# Mutational analysis of a minibinder against a ParD family antitoxin

The site on the target, a TA system antitoxin ParD family protein from Nitriliruptor, posed a mixed chemical problem. Its aromatic and aliphatic side chains were spread over helices and strands and interspersed with charged groups, so a binder had to cover nonpolar surface while accommodating both acids and bases. All structures and changes in binding were computed, and none was measured experimentally.

Target sequence: MGSAAATPTRVNKDVYAAAKAAASLTGRTVAEQLSHWAKVGSEVEAIALLELRQRRRTAQELLAGRDYDRLPADEQALVRTAWDEEMDAALASTDIAADKRAAGQPVITLDEDGNVVRHLPDGTIEQL

Starting minibinder, 63 residues: QSFREILVSSIEKGNSSEFDKTIFENPKSFDIDDPKNRDILFKFLEKFPESKPKMVKILDFVQ

In the starting model, binder helix 2 lay against the target's helical residues Tyr68, Trp83, Met87 and Leu91. Binder helix 4 reached from that surface to target strand residues Val107 to Leu110, and helix 3 touched target Val116 and Leu128. Each mutant was made from the baseline, the best design at that point, and compared with it. All mutations were in the binder.

## p.Phe24Leu + p.Lys54Tyr

The p.Phe24Leu + p.Lys54Tyr mutant was predicted to leave binding essentially unchanged and was not retained. In helix 2, Phe24 had packed against target Met87 and Leu91, whereas leucine met Trp83, Glu86 and Met87 in a shifted pose. In helix 4, Tyr54 kept the lysine's contact with target Met87 and added Leu91, possibly compensating for the smaller residue at position 24.

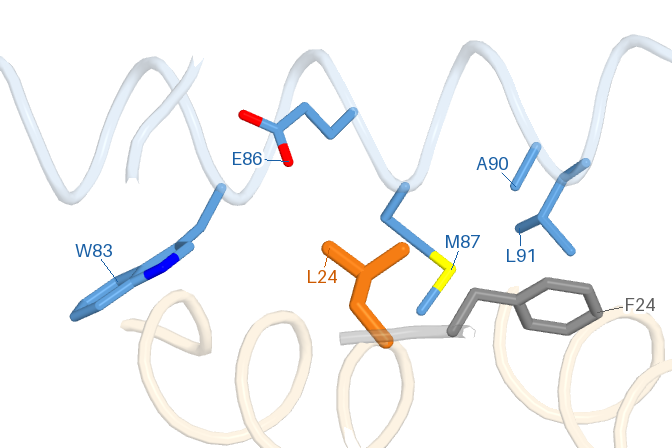
Binder p.Phe24Leu, with the old side chain in gray, the new one in orange, and target Trp83, Glu86, Met87, Ala90 and Leu91 in blue. Dashes in these pictures mark polar contacts in a single prediction; only those that persist from model to model count as bonds in the text.

## p.Ser17Glu + p.Lys57Asp

Combining p.Ser17Glu + p.Lys57Asp was predicted to impair binding severely. Ser17 in helix 2 had hydrogen-bonded to target Asp69, while Lys57 in helix 4 had touched target Met87 and formed a salt bridge with Asp88. The mutant could not be placed reliably, but both mutations put an acid where the partner had been acidic, making repulsion plausible.

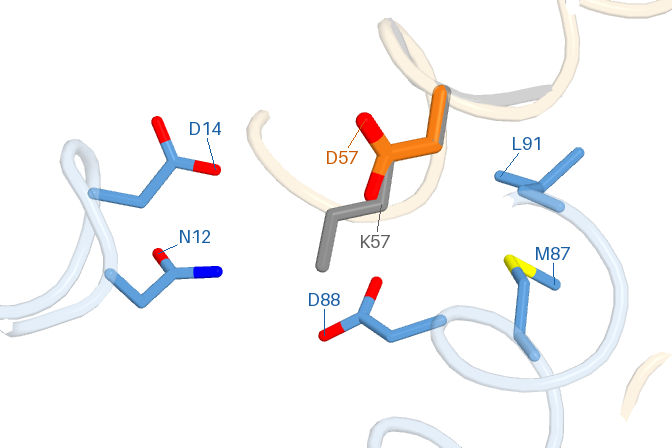
Binder p.Lys57Asp overlaid on the baseline pose, near target Met87, Asp88 and Leu91.

## p.Phe42Gln + p.Lys52Glu

Predicted binding was impaired by p.Phe42Gln + p.Lys52Glu. Phe42 in helix 3 had covered target Val116 and Leu128, and Lys52 in helix 4 had lain against target Leu110 while hydrogen-bonding to the Gly114 backbone. No dependable pose emerged. Glutamine offers less nonpolar surface and glutamate cannot donate that hydrogen bond, so either could have contributed.

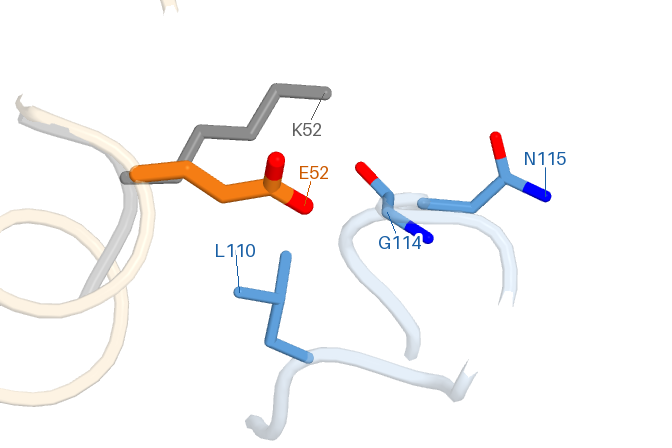
Binder p.Lys52Glu overlaid on the baseline pose, beside target Leu110, Gly114 and Asn115.

## p.Phe24Leu + p.Phe42Val

The p.Phe24Leu + p.Phe42Val pair was predicted to impair binding. The phenylalanines had covered separate target patches, Met87 with Leu91 and Val116 with Leu128. Smaller side chains may have left both underfilled, although the mutant's placement was too uncertain to show this.

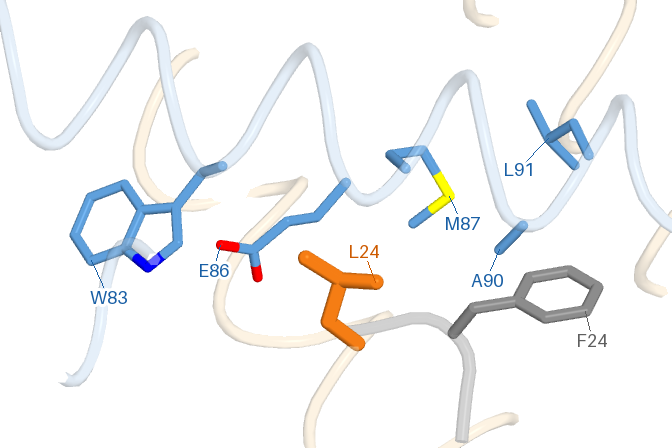
Binder p.Phe24Leu with target Trp83, Met87 and Leu91.

## p.Phe42Leu + p.Val56Tyr

Introducing p.Phe42Leu + p.Val56Tyr impaired predicted binding. Val56 in helix 4 had nestled among target Ile108, Thr109, Leu110 and Val116, where tyrosine may have been too bulky. Leu42 also lacked the ring that had covered target Val116 and Leu128. Without a trustworthy pose, both explanations remained tentative.

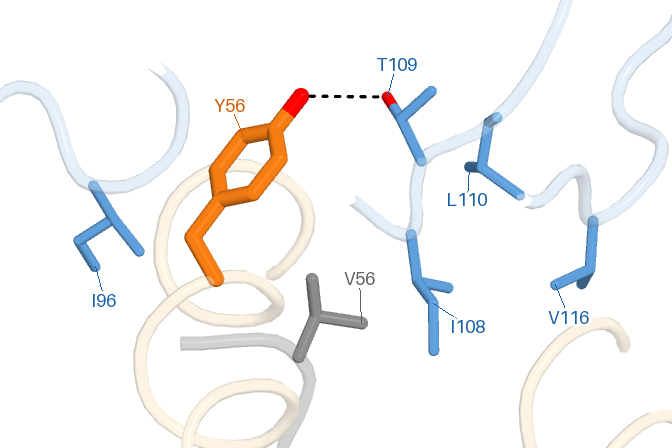
Binder p.Val56Tyr among target Ile108, Thr109, Leu110 and Val116.

## p.Phe24Val + p.Leu59Trp

For p.Phe24Val + p.Leu59Trp, the prediction was impaired binding. Valine has less reach than Phe24 had toward target Met87 and Leu91, and tryptophan may have crowded target Ile108, against which Leu59 of helix 4 had rested. The new contacts could not be established.

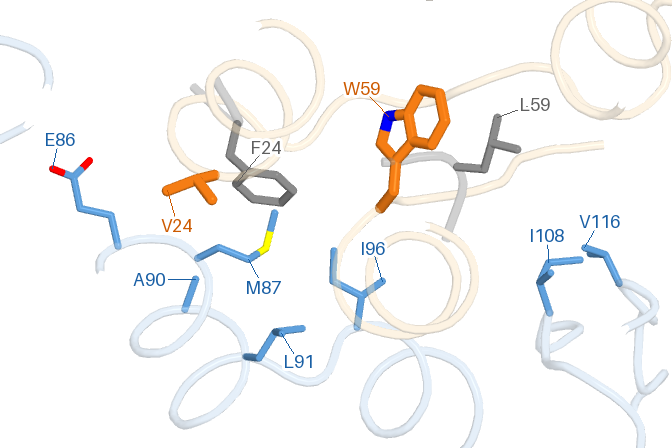
Binder p.Phe24Val + p.Leu59Trp with target Met87, Leu91, Ile96 and Ile108.

## p.Glu18Leu + p.Gln63Arg

The p.Glu18Leu + p.Gln63Arg mutant was predicted to improve binding greatly and became the baseline. Glu18 in helix 2 had made no consistent target contact, whereas leucine packed against target Trp83. At the binder's C terminus, Gln63 had rested on target Ile108, while arginine only grazed target Lys100.

The pose also shifted. Binder Lys13 gained a salt bridge to target Asp69, binder Asn15 a hydrogen bond to target Tyr68, and binder Ser17 took over from Asp20 in contacting target Arg80. Binder Pro53 left target Asp14, and binder Lys57 lost its salt bridge to target Asp88. Covering the indole with leucine was a plausible source of the gain, but neither mutation was tested alone.

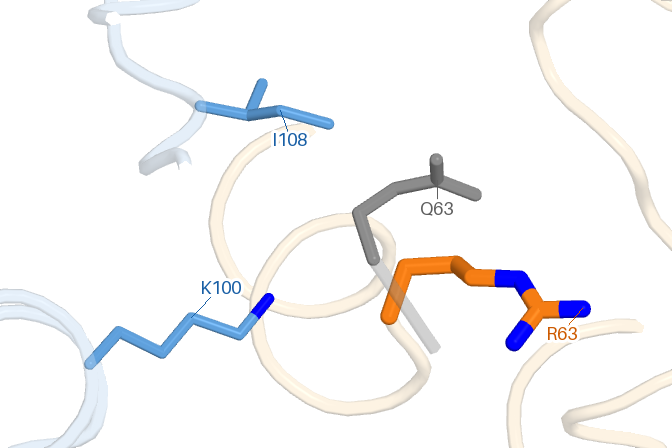
Binder p.Gln63Arg near target Lys100 and Ile108.

## p.Ile32Arg + p.Asp33Glu

A large impairment of binding was predicted for p.Ile32Arg + p.Asp33Glu. In this binder loop, Ile32 had only brushed target Arg118 and Leu128, and arginine instead lay against the nonpolar target Ile108. Glu33 preserved the aspartate's salt bridge to target Arg118 but approached target Glu126. Binder Phe42, Pro53 and Asp60 lost packing against target Leu128, Leu110 and Ile108, respectively, suggesting that poorly placed charges had disturbed the fit along the strands.

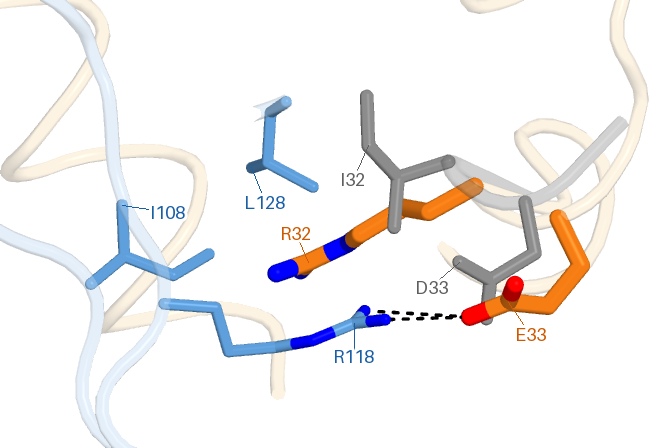
Binder p.Ile32Arg + p.Asp33Glu with target Ile108, Arg118 and Leu128.

## p.Lys21Ala + p.Ile32Phe

Together, p.Lys21Ala + p.Ile32Phe were predicted to impair binding sharply. In the baseline, Lys21 of helix 2 packed against target Trp83 and Met87, presumably through methylene groups that alanine lacks. Phenylalanine added bulk at a loop position that had only skimmed the target. No reliable pose was available to distinguish these effects.

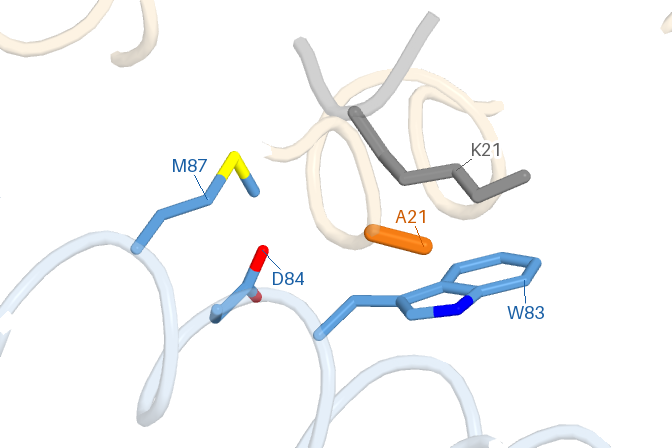
Binder p.Lys21Ala overlaid on the baseline pose, with target Trp83, Asp84 and Met87.

## p.Lys21Glu + p.Phe24Leu

The p.Lys21Glu + p.Phe24Leu combination strongly impaired predicted binding. Its pose was uncertain, but glutamate would bring a shorter, acidic side chain to target Trp83 and Met87, near Asp84. Leucine would also reduce the surface that Phe24 had presented to target Met87, Ala90 and Leu91.

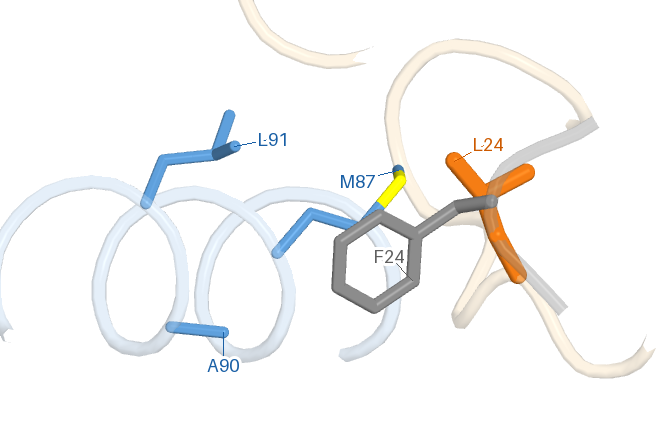
Binder p.Phe24Leu overlaid on the baseline pose, against target Met87, Ala90 and Leu91.

## p.Lys13Ala + p.Lys21Asn

Binding was predicted to be greatly impaired by p.Lys13Ala + p.Lys21Asn. Ala13 in helix 1 could not maintain the salt bridge to target Asp69, and Asn21 was probably too short and polar to replace lysine against target Trp83 and Met87. These inferences rested on the baseline, since the mutant had no well-defined placement.

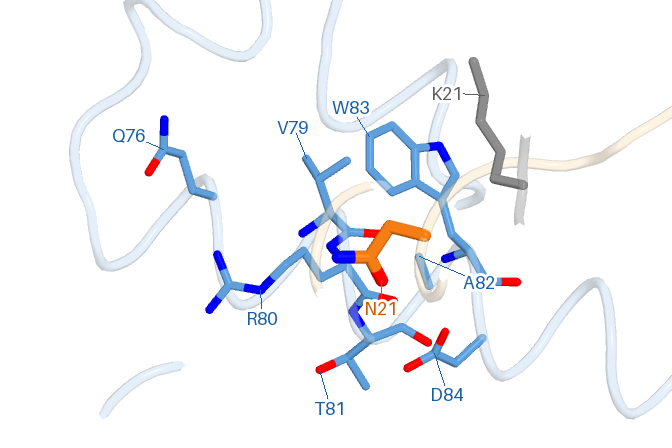
Binder p.Lys21Asn overlaid on the baseline pose, near target Arg80, Trp83 and Asp84.

## p.Ser17Ala + p.Pro53Met

The p.Ser17Ala + p.Pro53Met mutant was predicted to impair binding. Ala17 kept the serine's contact with target Arg80 and added Trp83, but gave up a hydrogen bond to target Asp84. In helix 4, Pro53 had packed against target Leu110, whereas methionine made only glancing contact with that residue and the target's Lys13. Binder Ile58 gained target Met87 as binder Lys21 lost it, and binder Phe42 lost target Val116. The missing hydrogen bond or looser packing could have been responsible.

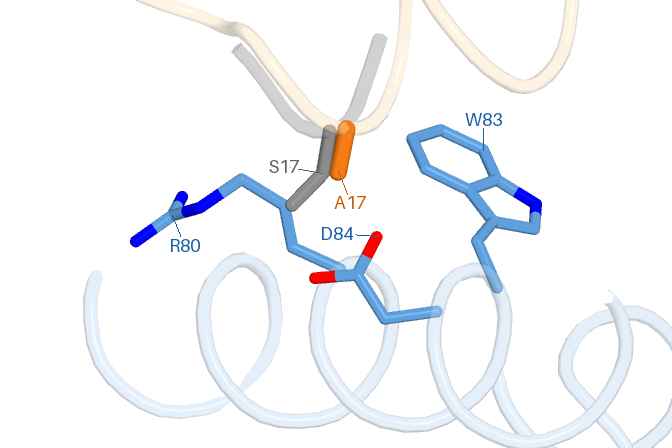
Binder p.Ser17Ala beside target Arg80, Trp83 and Asp84.

## p.Lys21Val + p.Lys52Leu

With p.Lys21Val + p.Lys52Leu, predicted binding was severely impaired. Valine probably lacked the reach of Lys21 across target Trp83 and Met87. Leucine might have suited target Leu110 and Val116, but could not reproduce the hydrogen bond from Lys52 to the target's Gly114 backbone. The model gave no credible pose to confirm either idea.

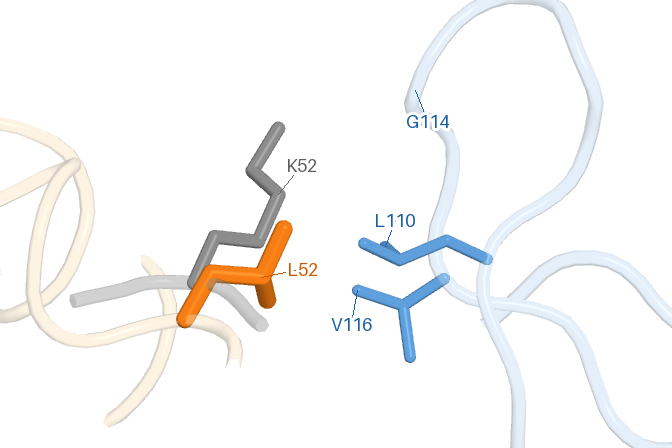
Binder p.Lys52Leu overlaid on the baseline pose, with target Leu110, Gly114 and Val116.

## p.Leu18Ile + p.Phe24Leu

The p.Leu18Ile + p.Phe24Leu pair was predicted to impair binding greatly. Residue 18 moved from target Trp83 to Tyr68, and residue 24 kept target Met87 but lost Ala90 and Leu91. The salt bridge from binder Lys13 to target Asp69 disappeared. New packing of binder Lys54 on target Leu91 and binder Asp60 on target Ile96 apparently did not compensate, suggesting that side-chain shape mattered along helix 2 as well as hydrophobicity.

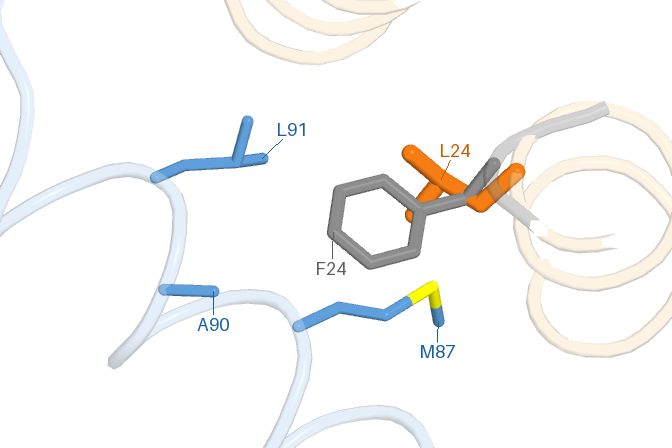
Binder p.Phe24Leu with target Met87, Ala90 and Leu91.

## p.Lys13Arg + p.Asp60Asn

Predicted binding improved with p.Lys13Arg + p.Asp60Asn, and both mutations were carried into the baseline. Arg13 maintained the salt bridge to target Asp69. In helix 4, Asn60 retained the aspartate's packing on target Ile108 and its hydrogen bond to that residue's backbone, but lost contact with target Val107 and both the salt bridge and backbone hydrogen bond to target Lys100. Binder Lys54 gained packing on target Leu91.

The contacts did not clearly explain the gain. A neutral amide may have been less costly to bury beside the strand, or arginine may have paired better with its acidic partner.

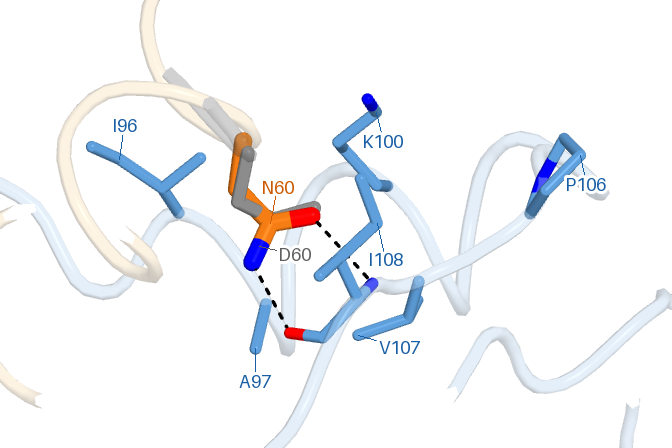
Binder p.Asp60Asn near target Lys100, Val107 and Ile108.

## p.Asp20Ile + p.Asn60Trp

Adding p.Asp20Ile + p.Asn60Trp was predicted to impair binding. Ile20 in helix 2 kept contact with target Met87 and removed an acid near target Asp84. Trp60 packed against target Ile96, Ala97 and Val107, and its backbone bonded to target Lys100, but the hydrogen bond to target Ile108 was lost.

Elsewhere, binder Ile32 gained target Ile108, Val116 and Leu128, and binder Arg38 moved away from target Arg118. However, binder Phe42 lost target Leu128, and binder Lys52 lost its bond to target Gly114. The added nonpolar contact seemingly did not offset these losses.

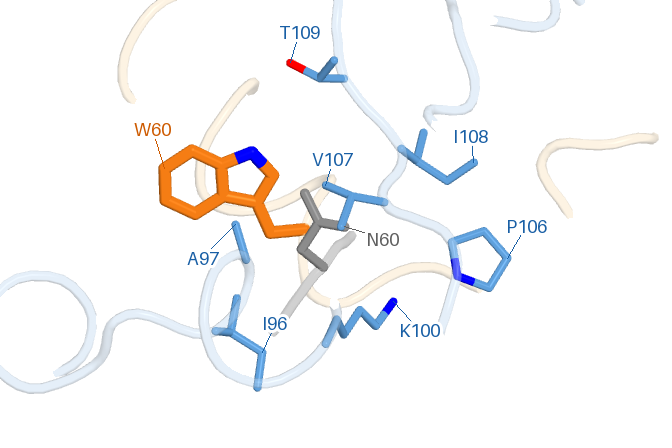
Binder p.Asn60Trp among target Ile96, Ala97, Lys100, Val107 and Ile108.

## p.Ile58Leu + p.Asn60Val

Impaired binding was predicted for p.Ile58Leu + p.Asn60Val. Leu58 in helix 4 touched target Leu91, as isoleucine had. Val60 packed against target Ile96, Ala97 and Val107, and its backbone hydrogen-bonded to target Lys100 and Ile108. Binder Ile32 gained target Ile108, while binder Pro53 and Lys54 lost target Leu110 and Leu91, respectively. Valine's side chain cannot hydrogen-bond to the strand, which may have contributed, although an effect of Leu58 could not be excluded.

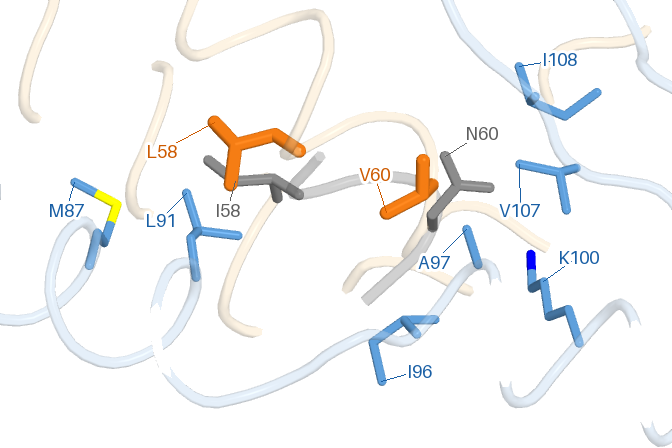
Binder p.Ile58Leu + p.Asn60Val with target Leu91, Ile96, Lys100, Val107 and Ile108.

## The resulting design

The best design carried p.Lys13Arg + p.Glu18Leu + p.Asp60Asn + p.Gln63Arg. It was predicted to bind far better than the starting design, and its interface was modelled with confidence.

Final sequence: QSFREILVSSIERGNSSLFDKTIFENPKSFDIDDPKNRDILFKFLEKFPESKPKMVKILNFVR

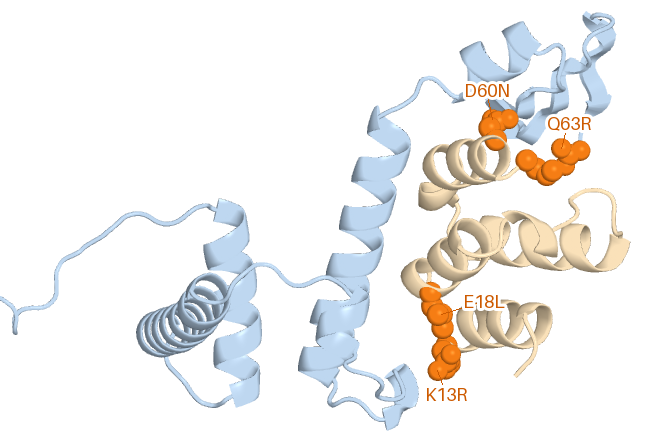
The whole final complex, with the target in pale blue, the binder in pale orange and side chains that differ from the start as orange spheres.

## What the predictions favored

Because mutations came in pairs, preferences at single positions remained inferences. Against target Trp83, Met87 and their helical neighbours, the predictions favored nonpolar surface of suitable shape and reach: leucine at binder position 18, the long chain of lysine at 21 and phenylalanine at 24. These were flanked by a basic residue at 13 for target Asp69 and a small hydrogen-bond donor at 17 for target Asp84.

Along the target's strands, they favored an aromatic ring at binder position 42, compact residues at 53 and 56, and side chains able to bond to the target backbone, namely Lys52 to target Gly114 and Asn60 to target Ile108. They argued against placing new acids near target acids, shortening Lys21, shrinking Phe42, shrinking Phe24 without compensating packing, adding bulk at 32, 56 or 59, and trading the amide at 60 for a hydrophobic side chain.